Student: The starting design is a 63-residue minibinder against the flagellar protein FliS from Sporosarcina.

Target sequence: MNVNRAMKIYKETHASTIPTMEYIILLLKETIKNIRFCQQAASWDEVQATLSKTQDLLFELMASADRSTEEGERLFTFYVYLNQLIVDVQIQKSTDRLTAVEVFAEQLIEAWEEAQQRTRQRNFTSNMV

Starting binder sequence: DIIEFMFEILFEVAKKKGKGSKEFLSAFEALKDFASENKEKNPSEARRIEEAAESFERELKKL

This is the structural model for those sequences.
Amino acid sequence: MNVNRAMKIYKETHASTIPTMEYIILLLKETIKNIRFCQQAASWDEVQATLSKTQDLLFELMASADRSTEEGERLFTFYVYLNQLIVDVQIQKSTDRLTAVEVFAEQLIEAWEEAQQRTRQRNFTSNMV
Amino acid sequence: DIIEFMFEILFEVAKKKGKGSKEFLSAFEALKDFASENKEKNPSEARRIEEAAESFERELKKL
Repeated sequence: MNVNRAMKIYKETHASTIPTMEYIILLLKETIKNIRFCQQAASWDEVQATLSKTQDLLFELMASADRSTEEGERLFTFYVYLNQLIVDVQIQKSTDRLTAVEVFAEQLIEAWEEAQQRTRQRNFTSNMV
Repeated sequence: DIIEFMFEILFEVAKKKGKGSKEFLSAFEALKDFASENKEKNPSEARRIEEAAESFERELKKL
């Protein structure tokens, strides 16, 4: 393998790096944990405090989306939608919509974990070429 | 296109959990309310939203 090819592979793995995907997955998993807590919480004060923290996680996810791409723009808009569901819960003082947030967040985690696995497999097979 | 993307996600939930599942029904209700709000706020998008919903329902019947 020549030096130029090695540098190209290195740059490509850094551009779609596993640590970045791990961070996004961590944020989504924390989001789900918070949503599940709110569904079992004893007081509205606990729900409100936890939803505020969850919105901070969603703002970080929004910041992580690469809006110069069609996929990144869809992800950004989707995170905005999840935040809107949380705002509706806060306004209505009803946790009914949190099941939908959980469901949508679970689908996002599954997609990111699949992408992470494919990236690891590509890195493995690239080393054998 | 967010609405179309949301219907795509909901279709995966139907495949994995079933059309009668609590998960599917809860997410479907939320998406229907969101679509209705978007038609009210953006009447120019109403036809596109309706077409996405119709396409989704056609595909859902195949399950």

How does it sit?

Tutor: Every structure and outcome here is predicted, not measured. Two binder helices lie against a helical face of FliS. On the first, I2, M6, I9 and V13 cover target T77, F78, Y81, V103, F104 and Q107, while K16 pairs with target E110. On the second, E23, S26, A27, A30, D33 and F34 meet target V103, T99, F104, R97 and Y81.

Student: The first round combines V13L and A27M. Binder V13 touches target V103 and Q107, and A27 touches target F104.

Tutor: The pair is predicted to bind worse, and no reliable pose emerges. Both side chains grow, so crowding is plausible, though either could be responsible.

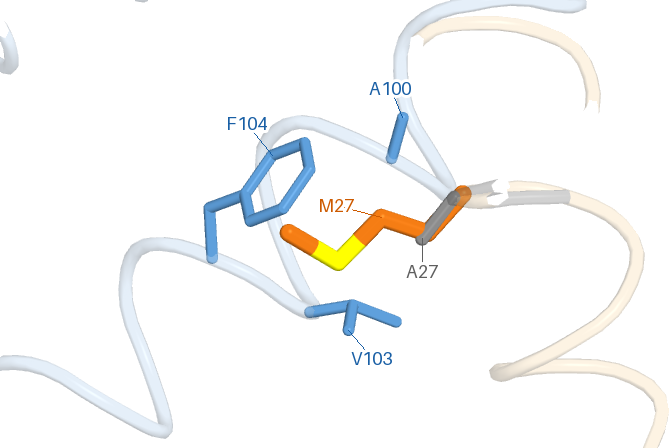
A27M, laid onto the earlier design's pose, near target A100, V103 and F104, with the old side chain gray, the new one orange and target residues blue. In every panel, a dashed line is a polar contact in that particular model; the description keeps to bonds found in a majority of the models.

Student: What about S26N, where the serine rests against target T99?

Tutor: Computed binding goes down, and the binder's placement becomes uncertain. Asparagine is larger and less suited to a helix, and either property might matter.

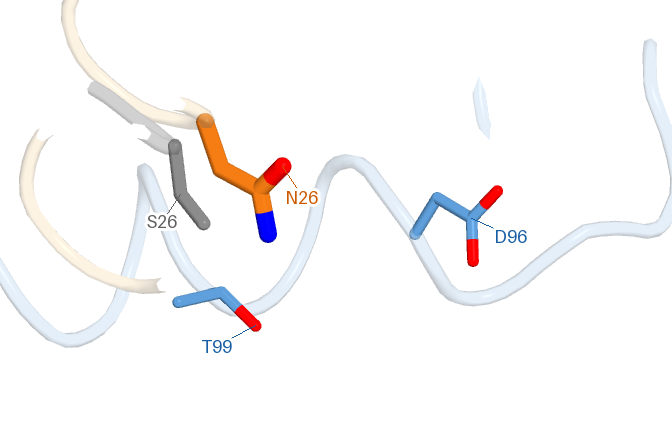
S26N beside target D96 and T99.

Student: And E23Y? That glutamate lies against target V103.

Tutor: The calculation disfavors it and gives no dependable pose. Perhaps a rigid ring fits poorly where a flexible chain can bend around the valine.

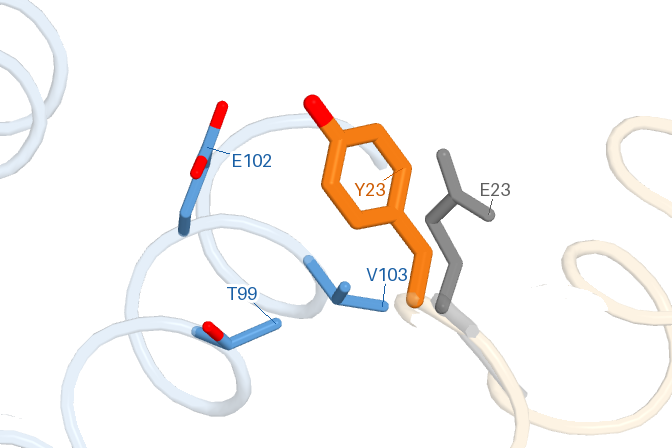
E23Y with target T99, E102 and V103.

Student: Binder F7 has no persistent contact with FliS. What does F7Y do?

Tutor: It is predicted to bind better and becomes the best design so far. The tyrosine makes no lasting target contact either, and binder M6 loses touch with target F104. The contacts don't explain the gain.

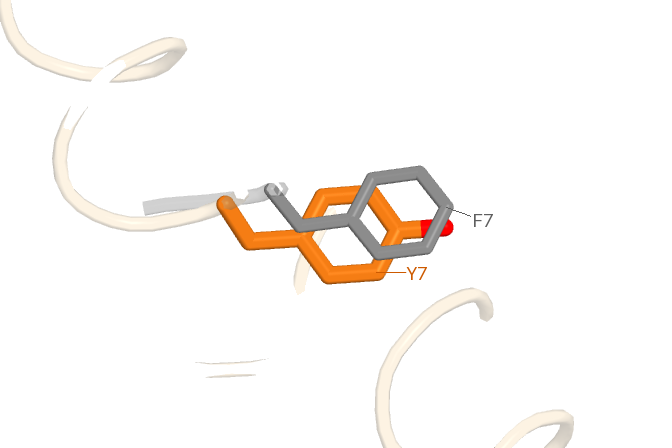
F7Y, with no target residue close enough to draw.

Student: Keeping Y7, this round makes S26D and A30G. S26 meets target T99, while A30 touches target R97 and hydrogen-bonds through its backbone to target Y81.

Tutor: That variant underperforms in silico, without a well-defined pose. Aspartate and glycine both tend to destabilize helices, so the second helix may suffer, but their effects can't be separated.

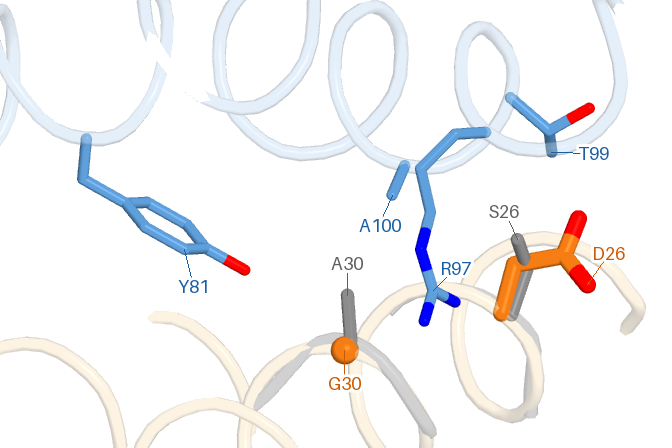
S26D and A30G, laid onto the earlier pose, with target Y81, R97, T99 and A100.

Student: How about F5Q with A27V? F5 contacts target M1, R74 and F78, and A27 now touches both target V103 and F104.

Tutor: Expect a much weaker binder, with no trustworthy placement. Glutamine gives up an aromatic surface, and branched valine may crowd alanine's niche. Either could do the damage.

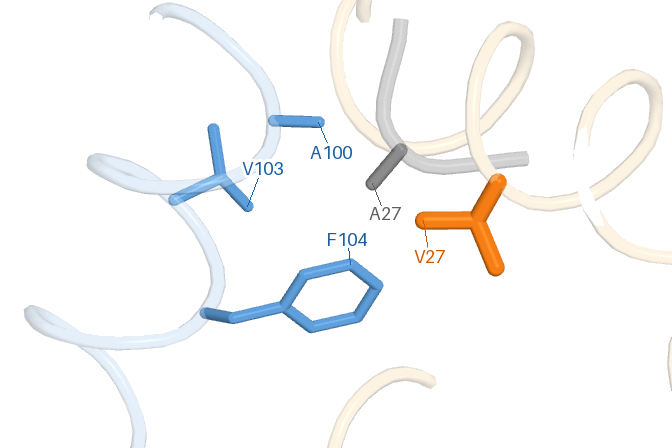
A27V, laid onto the earlier pose, near target A100, V103 and F104.

Student: And A27P alone, at that same spot against target V103 and F104?

Tutor: Computed binding falls sharply, and the pose is unresolved. Proline lacks the backbone NH that a helix uses for hydrogen bonding, so it probably distorts the helix right at the interface.

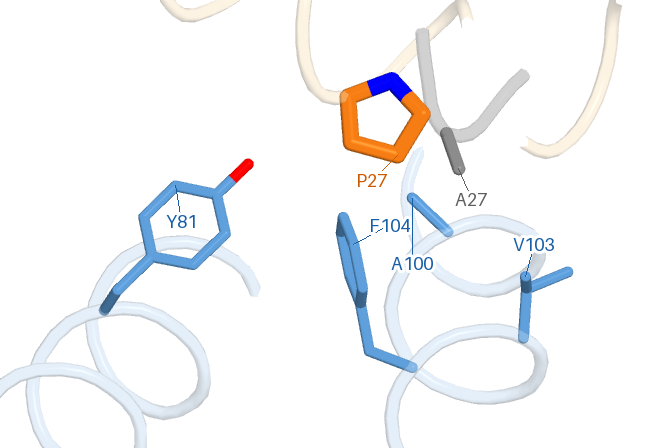
A27P, laid onto the earlier pose, with target Y81, A100, V103 and F104.

Student: Binder F34 leans on target Y81. What happens with F34M?

Tutor: It is predicted to bind worse. Methionine still reaches Y81, and new contacts even appear: binder F5 with target V3, binder M6 with target F104, and a hydrogen bond from binder E8 to the backbone of target M1. Presumably these don't compensate for losing a broad ring against the tyrosine.

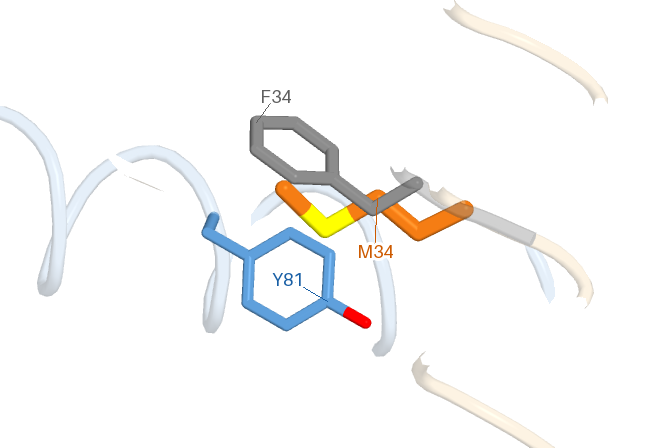
F34M beside target Y81.

Student: Next are F5Y and M6R. F5 touches target M1, R74 and F78, and M6 lies against target F78 and Y81.

Tutor: The calculation strongly disfavors them and cannot place the binder with confidence. Burying arginine's charge among aromatic rings is likely costly, although the added hydroxyl at position 5 may contribute.

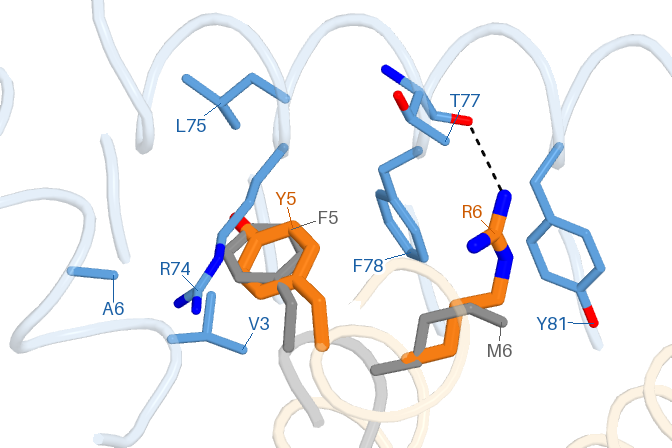
F5Y and M6R with target V3, A6, R74, L75, T77, F78 and Y81.

Student: What of K17Y, at a lysine with no consistent target contact?

Tutor: This one outperforms in silico and is carried forward with Y7. The tyrosine hydrogen-bonds to target E106, a new link that may account for the gain.

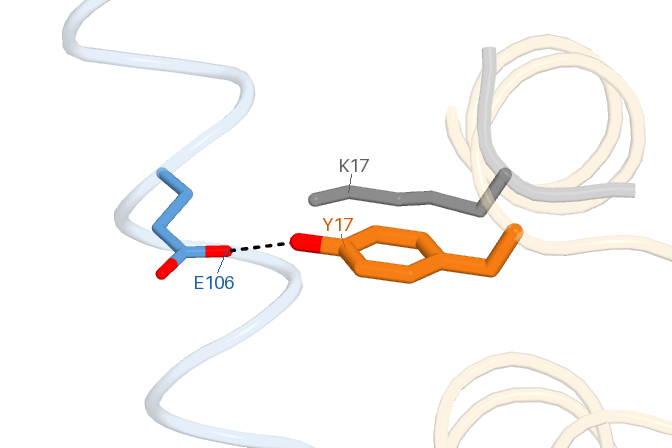
K17Y with target E106.

Student: Now take E12K with F34G. E12 only grazes target Q107, and F34 sits against target Y81.

Tutor: Computed binding goes down. K12 also just brushes Q107, while G34 loses the Y81 contact. Given F34M, I suspect the missing ring, but this round doesn't isolate it.

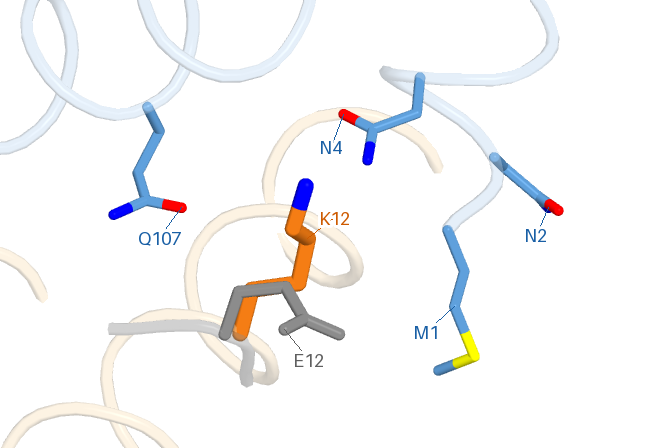
E12K near target M1, N2, N4 and Q107.

Student: What about E12R with E23K, replacing the glutamates that skim target Q107 and touch target V103?

Tutor: The result is expected to be a stronger binder, and both are kept. R12 hydrogen-bonds to target Q107 and forms a salt bridge with target E110. K23 retains the V103 contact and pairs with target E106, despite lying near target R36, another positive charge. Swapping negative for positive plausibly suits this acidic stretch, though neither substitution earns the credit alone.

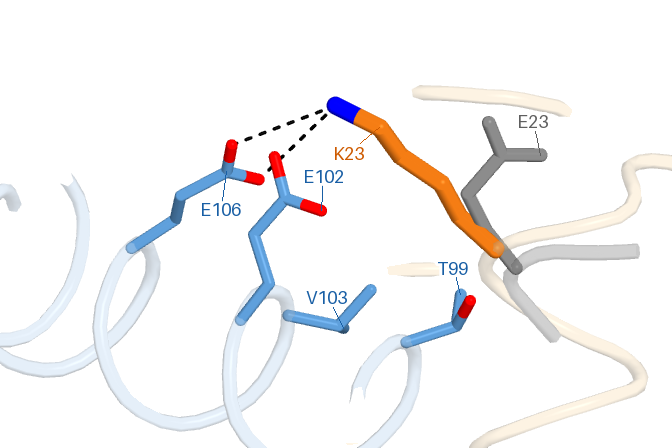
E23K with target T99, E102, V103 and E106.

Student: Then come I2L and M6L. I2 touches target T77 and F78, and M6 touches target F78 and Y81.

Tutor: The calculation favors the pair, making this the best design so far. Both leucines keep those contacts, with L2 adding target Y81 and L6 adding target F104. Binder A27 regains a contact with target V103 that had lapsed, while the hydrogen bonds from binder Y17 to E106 and from binder A30 to Y81 disappear. Fuller hydrophobic coverage of the rings seems to outweigh those losses.

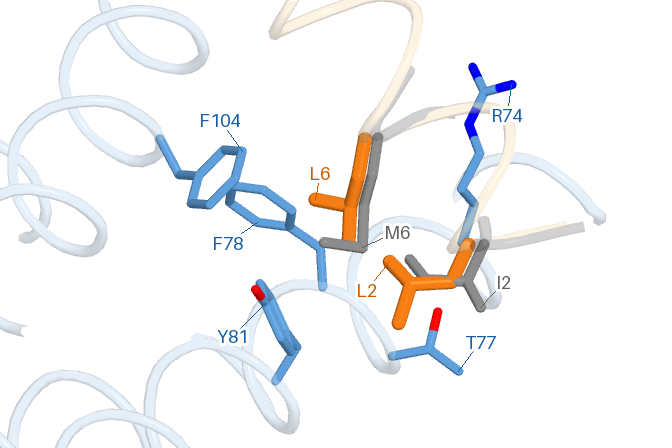
I2L and M6L with target R74, T77, F78, Y81 and F104.

Student: How do D1M and S26A fare? D1, in the binder's terminal loop, makes no regular target contact, and S26 meets target T99.

Tutor: Predicted binding is about the same, so neither is kept. The methionine finds no stable partner, and alanine touches T99 as serine does.

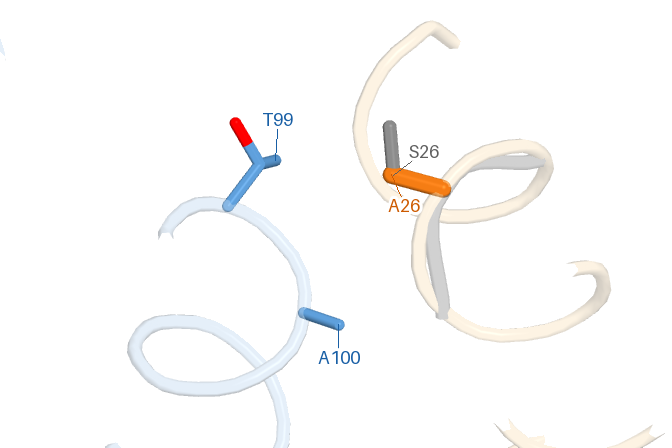
S26A, from the paired variant, with target T99 and A100.

Student: And S26A by itself, against target T99?

Tutor: Computed binding again holds level, and serine stays. Alanine preserves the contact, so the hydroxyl appears dispensable. Considering the asparagine and aspartate variants, small size may be what counts.

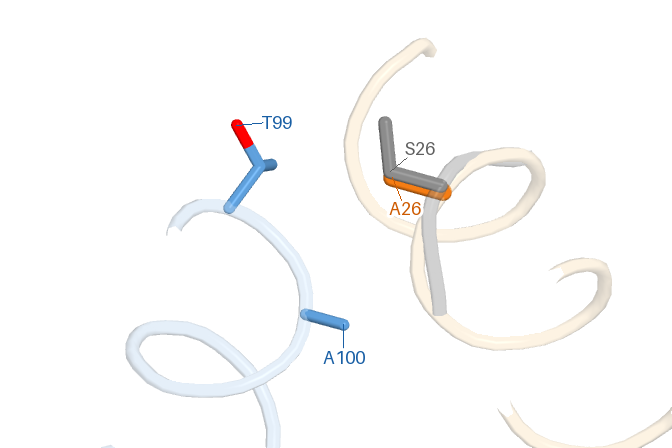
S26A alone, with target T99 and A100.

Student: What about D1M with D33E? D1 has no regular partner, and D33 forms a salt bridge with target R97.

Tutor: The calculation shows no real preference, so these aren't adopted. E33 keeps the bridge, suggesting either acid serves. The methionine remains unengaged, and binder F5 loses contact with target F78.

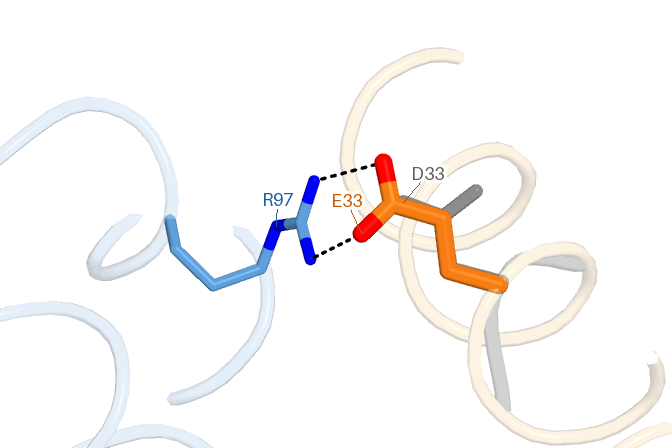
D33E with target R97.

Student: Which design is best overall?

Tutor: The one carrying I2L, M6L, F7Y, E12R, K17Y and E23K. It is predicted to bind far better than the start, with a confidently modelled interface.

Final binder sequence: DLIEFLYEILFRVAKKYGKGSKKFLSAFEALKDFASENKEKNPSEARRIEEAAESFERELKKL

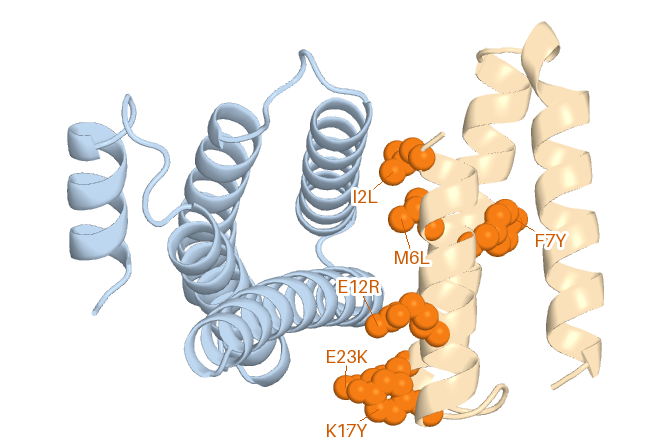
The whole final complex, with the target pale blue, the binder pale orange and side chains that differ from the start as orange spheres.

Student: So what does FliS want from a binder?

Tutor: The predictions favor hydrophobic coverage of target F78, Y81, V103 and F104, supplied by binder L2, F5, L6, I9, L10 and V13, with an aromatic ring at position 34 against Y81. They favor small residues on the second helix: serine or alanine at 26, and alanine at 27 and probably 30.

Around that core, they favor complementary polar groups. In the final model, binder K16 and K23 pair with target E110 and E106, binder R12 retains its hydrogen bond to target Q107, and an acid at binder position 33 meets target R97. Tyrosines at 7 and 17 are favored too, although the final contacts don't show why.

The predictions argue against proline at 27, asparagine at 26, tyrosine at 23 and giving up the ring at 34. Less certainly, since these changes come only in pairs, they disfavor enlarging 13 or 27, a polar replacement at 5, a charge at 6, aspartate at 26 and glycine within the second helix.